The target is Antitoxin Xre/MbcA/ParS-like middle domain-containing protein, from Mesorhizobium.

Target sequence: MTRSRLADVATMRLEDWAGAVAGPTYLEENLQIPRSTLHRWQKRNQVIALRRGLGRHVFPLAQFVDGRPVAGIPEVFALAKQPRLAWSWLVRPSPYLEGSVPINLLRRDLVEDVVIAARRSFYLNIGRTRESSLGAPGRTLFQQPAP

Starting minibinder: SSEEREELLREFEEVEEMFERFLKEGDGVEDEDKEYIKELFQFIKYMFGVYLEAEEGDSEEMRRFLKKAFQEMREEMEEAKRARR

Predicted complex (target, then binder):
């Protein structure tokens, strides 16, 4: 029995859901993004950085166009409140966007539509996250997560 | 499907209990690692909410995702405790 196949089934790896990711060295060498610029963008929530387990941060590549972060990331991050949740939403088809994938729309500079969809998606969960950590599902855990 | 939802709820509650214990017993765990574990739990809780509101046709994929996420959460908490120093 190979452990790598069991690990792939038993764990959620970034590459399985987040798309292509890369570390700062790759970004500096291949996208011409200096490390200081990348850190500044991260501090301002202009880019999403994800931890790979307890290791270093990696950056999903789809958020970059022409060596710069797409517009709209700060607005989505402000709603999601944390990087993993923001990126997970950005890469999944959204019913508020007729099944379109939000990051693909941001790459086309369709920011307003994406931010509106994000507000609908995160509104109830922001309130429910604060209140419902103790409740049972089906009645009080979540009111109605945005579709 | 109702039985599947009840089973997943029990699994989520187990992960939640482990997380609460992790926070209480986490002396020596790096602050950055604690914050990562909190973010991971918040992510799992959000995805569980999406599962509870999903249509029947969409729920099987989400259930498999959540089972993997629960296992990852357990492993990350143990790893963070081992990394204490």
């Amino acid at each position: 029995m190979t452990r790598s196949r069991l690990a792939d089934v038993a764990t959620m790896r970034l590459e399985d859901w987040a798309g292509a990711v890369a570390g700062p060295t790759y970004l500096e060498e291949n996208l011409q993004i200096p490390r200081s610029t990348l850190h500044r963008w991260q501090k301002r929530n202009q880019v999403i950085a994800l931890r790979r387990g307890l290791g270093r941060h990696v950056f999903p590549l789809a958020q970059f166009v022409d060596g710069r972060p797409v517009a709209g990331i700060p607005e989505v991050f402000a709603l999601a409140k944390q990087p993993r949740l923001a990126w997970s939403w950005l890469v999944r088809p959204s019913p508020y966007l007729e099944g379109s994938v939000p990051i693909n729309l941001l790459r086309r500079d369709l920011v307003e539509d994406v931010v509106i969809a994000a507000r609908r998606s995160f509104y109830l969960n922001i309130g429910r996250t604060r209140e419902s950590s103790l409740g049972a599902p089906g009645r009080t855990l979540f009111q109605q997560p945005a579709p | 499907s109702s039985e599947e939802r009840e089973e997943l709820l029990r699994e989520f509650e187990e992960v939640e209990e482990m997380f609460e214990r992790f926070l209480k017993e986490g002396d020596g765990v790096e602050d950055e690692d604690k914050e990562y574990i909190k973010e991971l739990f918040q992510f799992i809780k959000y995805m569980f909410g999406v599962y509870l509101e999903a249509e029947e046709g969409d729920s099987e994929e989400m259930r498999r995702f959540l089972k993997k996420a629960f296992q990852e959460m357990r492993e990350e908490m143990e790893e963070a405790k081992r990394a204490r120093r």

Every structure and every effect on binding described here is a computer prediction, not a measurement.

## Mutant 1

What does G26→N do in a loop of the binder? It ranks better than the starting design and becomes the reference, the best design so far, on which further mutations are made. Neither residue holds a target contact, so the effect is probably indirect. The binder resettles, pairing its E53 with target R128 and its F65 with target V9, while its M47 leaves target R92.

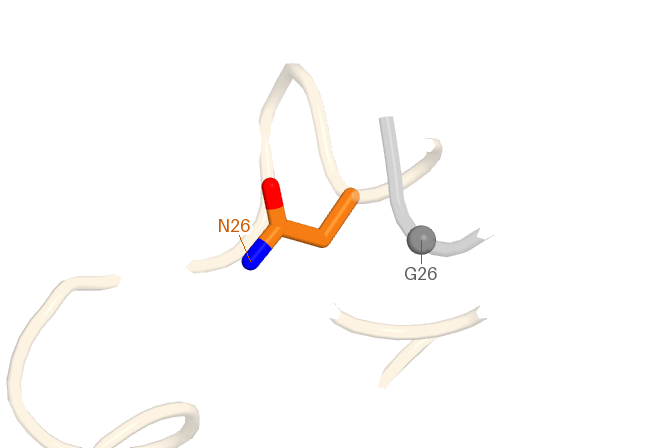
G26→N, with the old side chain gray and the new one orange; target residues, blue in these close-ups, are too distant to appear here. Only one of the repeated predictions is pictured each time, with dashes for its possible hydrogen bonds; the description keeps to bonds found in a majority of the models.

## Mutant 2

How do Y36→A and G49→E fare together in helix 2? Predicted affinity is far lower, and no reliable binding arrangement emerges. Y36 lies against target R51, G53 and L54, whereas G49 only grazes target L141 and F142. Losing the broad aromatic ring is the likelier cause, though the pair cannot prove it.

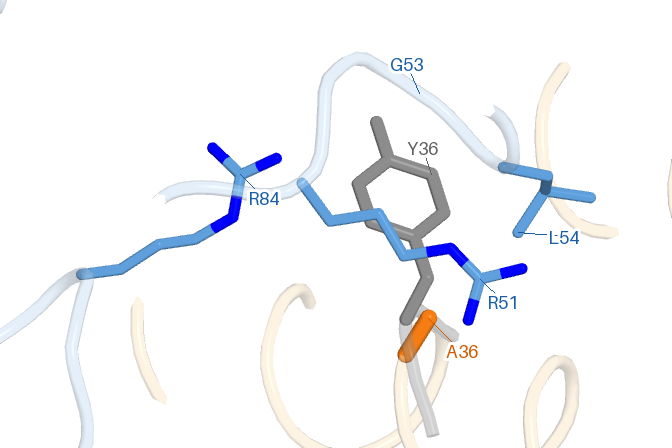
Y36→A, with target R51, G53, L54 and R84.

## Mutant 3

Does the small step L40→I matter in helix 2? It is expected to hurt. Leucine rests against target M12 and R84, but isoleucine only brushes R84. Binder F43, I44 and A69 also lose M12, although M47 regains target R92. Branching nearer the backbone probably fits this spot less well.

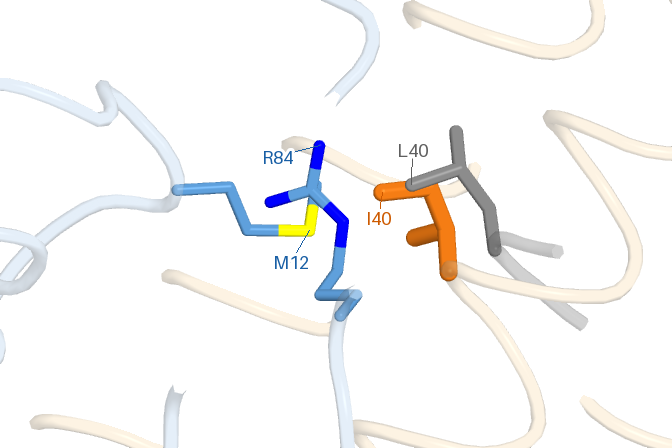
L40→I, with target M12 and R84.

## Mutant 4

What follows from E53→R in helix 2 with E76→N in helix 3? The mutant ranks better, and both mutations enter the reference. Position 53 trades its salt bridge to target R128 for a faint touch on Q143, while 76 stays at the fringe of target G53 and L54.

The gain may come from repositioning: binder Y36 now hydrogen-bonds to target R84, M47 meets R92 and F65 meets W17, as L40, F43 and I44 leave target M12. Neither mutation can be credited alone.

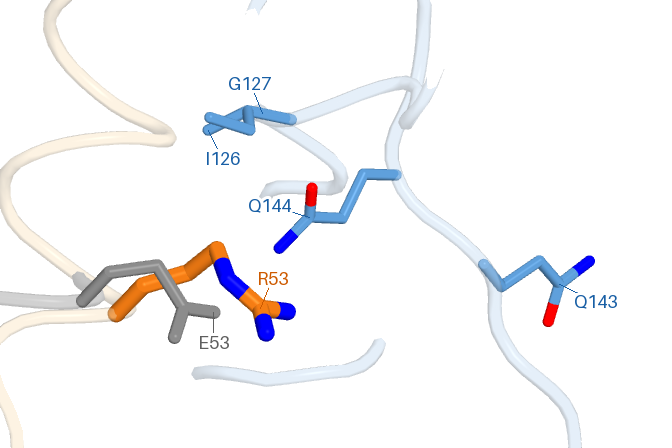
E53→R, with the old binder laid onto the new pose, beside target I126, G127, Q143 and Q144.

## Mutant 5

What if helix 2 takes D33→L and K45→R? Predicted affinity is lower. Leucine keeps D33's contact with target L54 but cannot form its salt bridge to R51. Position 45, formerly skimming target T129, now puts a positive charge near R139. Both could cost something. Binder E39 gains salt bridges to target R51 and R84, but Y36 loses its hydrogen bond to R84 and E79 loses target L54.

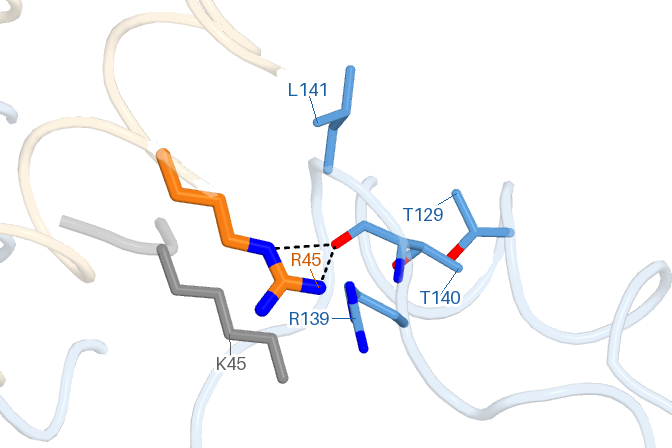
K45→R, with target T129, R139, T140 and L141.

## Mutant 6

How does I37→M in helix 2 compare with the reference? It ranks far worse. Both residues only brush target L54, so direct contact explains little. The binder moves, losing the links from its E39 to target Q82 and its M47 to target R92. Isoleucine may support the binder's own helix packing.

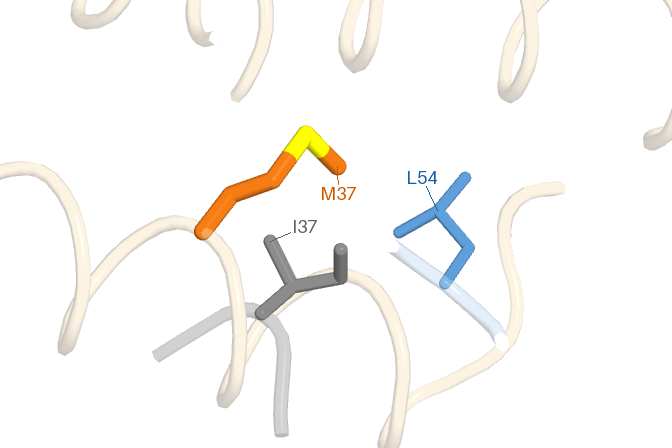
I37→M, with target L54.

## Mutant 7

What does an aromatic ring do in helix 3, through E72→Y? It is expected to hurt badly. Glutamate just reaches target T11 and M12, and tyrosine sits more fully against M12. However, the binder shifts and its F65 loses target W17, suggesting that the added bulk displaces a more useful contact.

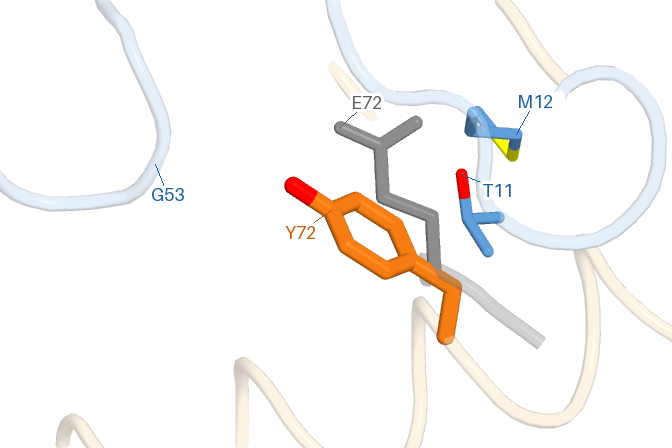
E72→Y, with target T11, M12 and G53.

## Mutant 8

What happens when G49→E is paired with E75→N? Predicted affinity is about the same, and the reference stands. Position 49 holds no target contact either way, and 75, in helix 3, still only grazes target T11. That E49 is tolerated here points further toward Y36→A as the trouble in mutant 2.

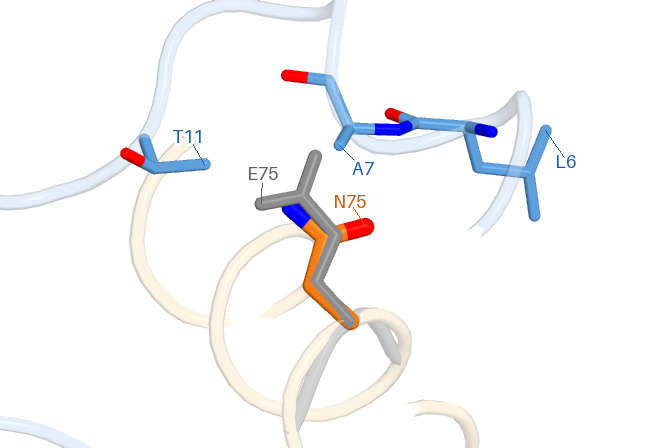
E75→N, with the old binder laid onto the new pose, beside target L6, A7 and T11.

## Mutant 9

How does helix 2 respond to K45→N and Y46→I? The ranking hardly moves, so neither is kept. Position 45 swaps a faint contact with target T129 for one with G138. Isoleucine retains tyrosine's contact with target L85 but loses F122, so the ring appears dispensable. Binder N76 gains target L54, while E39 loosens against target Q82 and M47 leaves R92.

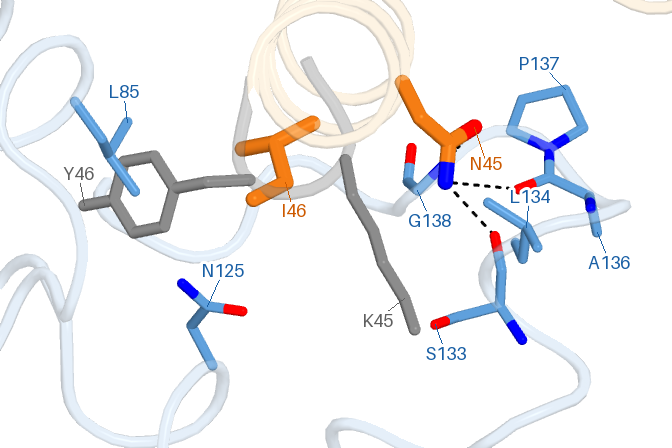
K45→N and Y46→I, with target L85, N125 and G138 among the nearby residues.

## Mutant 10

And G49→E together with A69→Q? Predicted affinity is higher, making this the reference. E49 again holds no target contact. In helix 3, alanine brushes target M12, and the longer glutamine lightly reaches W17 too, while binder E39 sits less closely against target Q82. Mutant 8 makes Q69 the likelier contributor, but such faint contacts hardly explain the gain.

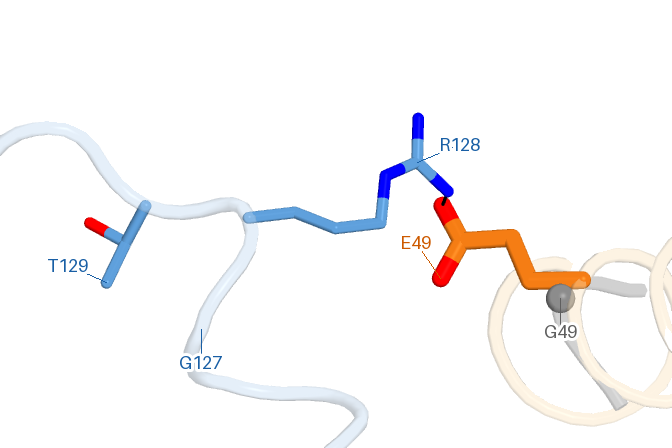
G49→E, with target G127, R128 and T129.

## Mutant 11

What comes of replacing two acids in helix 3, with E72→L and E79→Y? The mutant ranks far worse. In this reference E72 forms a salt bridge with target R84, whereas leucine only skims R13 and R84. Position 79 contacts target L54 either way. Removing negative charge from an arginine-rich surface is a plausible cause, but the mutations cannot be separated.

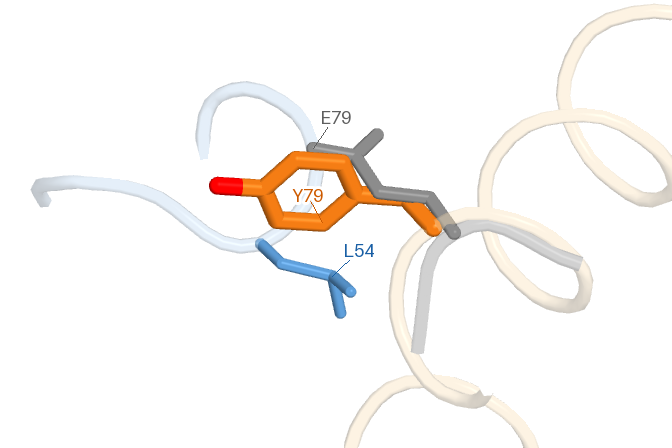
E79→Y, with target L54.

## Mutant 12

How do F65→V and Q71→H affect helix 3? Predicted affinity is much lower. Phenylalanine spans target M12 and W17, while valine reaches only W17. Histidine lies against target V9, where glutamine grazed A10 and T11. Binder E39 and F43 gain contact with target Q82 and W17 respectively, but perhaps cannot make up for the lost ring.

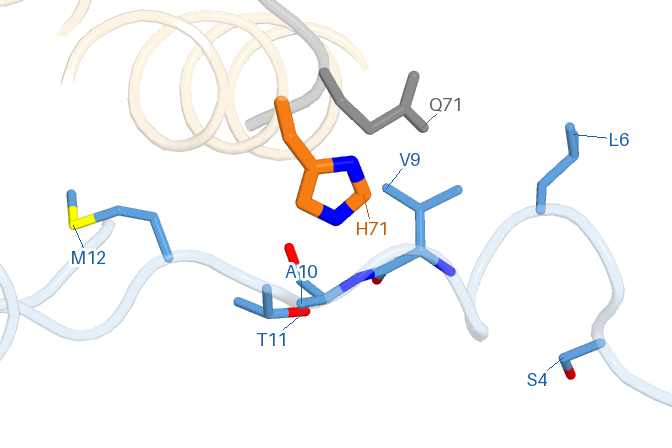
Q71→H, with target V9, A10, T11 and M12 among the nearby residues.

## Mutant 13

What is the effect of A80→K in helix 3? It is expected to hurt greatly. Lysine makes fuller contact with target L54 than alanine, but binder E79 loses L54 and E72 loses its bridge to target R84. New bonds from binder E32 to target R51 and Y36 to the target G53 backbone do not compensate. A long, positive side chain may crowd this site.

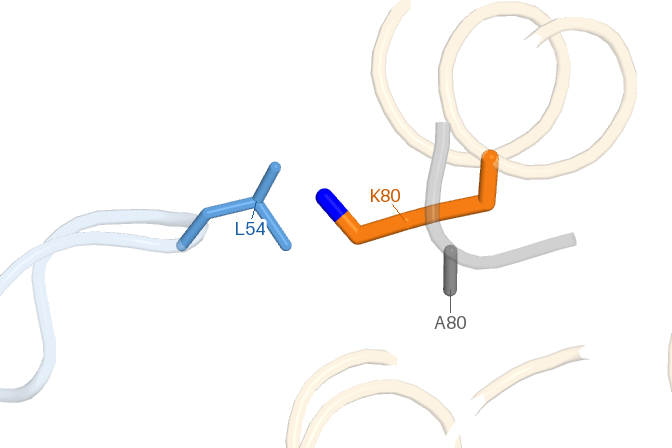
A80→K, with target L54.

## Mutant 14

Where does F43→Y with E75→H rank? It ranks worse than the reference. In helix 2, tyrosine keeps phenylalanine's contacts with target R84, L85 and S88 and adds a hydrogen bond to S88. Histidine loses a faint touch on target T11, and binder E79 leaves target L54. The hydroxyl may not repay the cost of shedding water, though H75 could also be responsible.

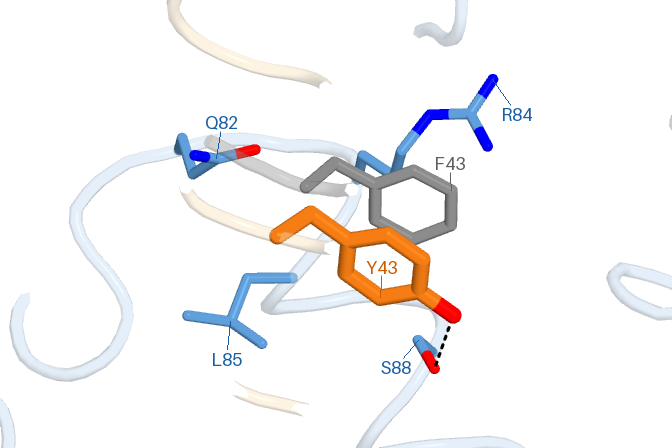
F43→Y, with target Q82, R84, L85 and S88.

## Mutant 15

Does shortening an acid in helix 2, E32→D, change anything? Predicted affinity is essentially unchanged, and E32 stays. Both residues make a backbone hydrogen bond with target R51, which need not depend on side-chain length. Binder Y36 and E39 settle closer to target R84 and Q82, while E72 loses its bridge to R84, so that bridge seems not to be essential.

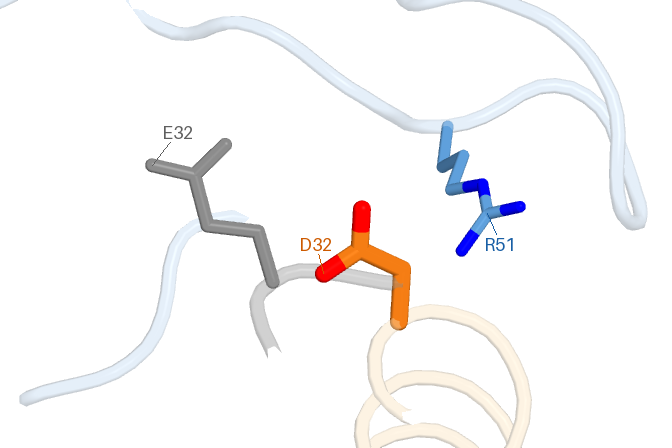
E32→D, with target R51.

## Mutant 16

What results from Y46→S in helix 2 and A83→R in helix 3? The pair is expected to help and is carried forward. Serine keeps contact with target L85 but gives up tyrosine's contacts with F122 and N125, including a hydrogen bond to N125.

Where alanine held no contact, arginine lies along target L54 and hydrogen-bonds to its backbone, despite the like charge of target R51 nearby. Binder M62 also gains target R92. The added grip on L54 plausibly drives the gain, but neither mutation is tested alone.

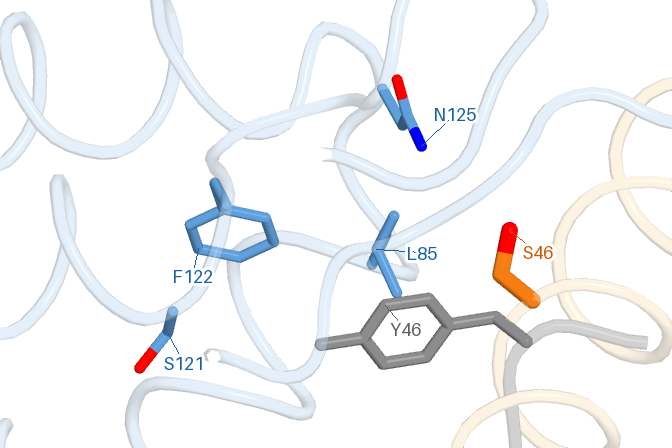
Y46→S, with target L85, S121, F122 and N125.

## Mutant 17

What do D33→M and E39→Y do in helix 2? The mutant ranks far worse and docks differently. D33's salt bridge to target R51 and contact with L54 vanish, as does E39's backbone hydrogen bond with Q82. Instead, methionine meets target I126, and tyrosine meets P95, Y96 and S121, hydrogen-bonding to the last. The acids may help orient the binder, consistent with mutant 5.

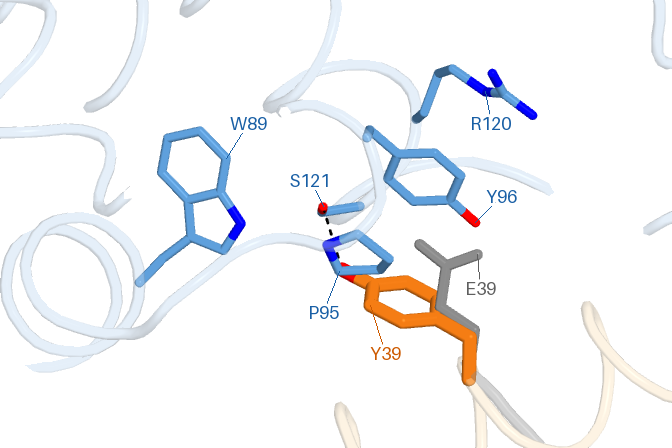
E39→Y, with the old binder laid onto the new pose, beside target W89, P95, Y96, R120 and S121.

## Mutant 18

How does helix 3 take F65→M and E79→L? Predicted affinity is far lower. Methionine only grazes target W17, against which phenylalanine rests. Leucine keeps position 79's contact with target L54, and binder N76 gains one. A lost ring or a lost charge could be responsible, echoing mutants 12 and 11.

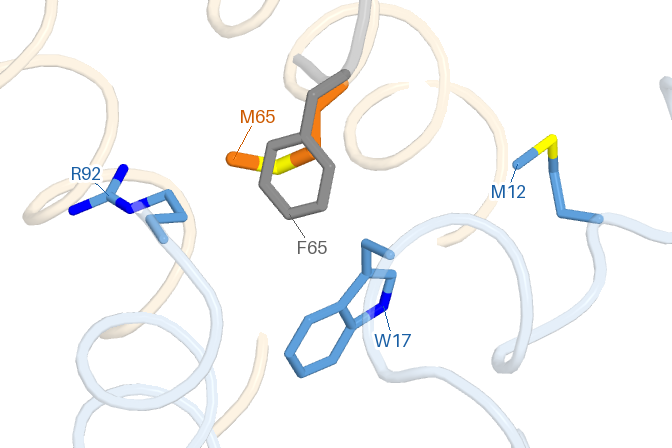
F65→M, with target M12, W17 and R92.

## The overall best design

Mutant 16 is the overall best, ranking far better than the start with a confidently predicted interface. It carries G26→N, Y46→S, G49→E, E53→R, A69→Q, E76→N and A83→R.

Final sequence: SSEEREELLREFEEVEEMFERFLKENDGVEDEDKEYIKELFQFIKSMFEVYLRAEEGDSEEMRRFLKKQFQEMRENMEEAKRRRR

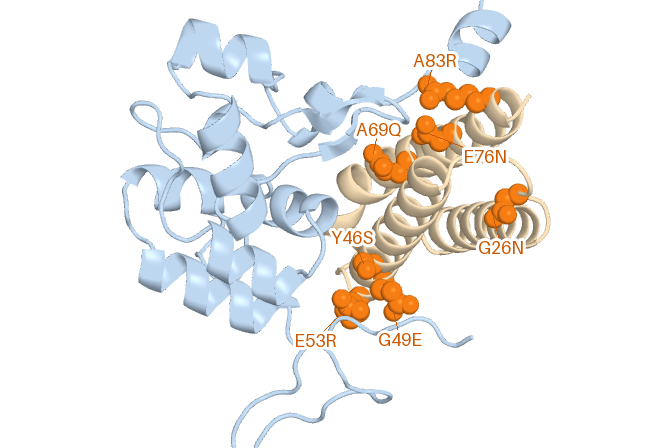
The final complex, with the target pale blue, the binder pale orange and side chains that differ from the start as orange spheres.

## What this target wants

The predictions favor a binder whose helices 2 and 3 cover three patches. At the target's R51–L54 patch, they favor an acid at binder position 33, aromatic Y36, which also bonds to target R84, and E79 and R83 against L54. At target R84, L85 and S88, they favor leucine at binder position 40 and phenylalanine at 43, with E39 beside target Q82; a small residue suffices at 46. At target W17 and R92, they favor the binder's F65 ring against the tryptophan, with M47, M62 and a salt-bridging E61 around the arginine. Many of these preferences rest on paired mutations or on contacts alone.

The predictions most clearly disfavor isoleucine at binder position 40, methionine at 37, tyrosine at 72 and lysine at 80. They also argue against removing the rings at 36 and 65 or making the acids at 33, 39 and 79 hydrophobic. An added contact is a poor guide when it comes at the expense of the existing fit.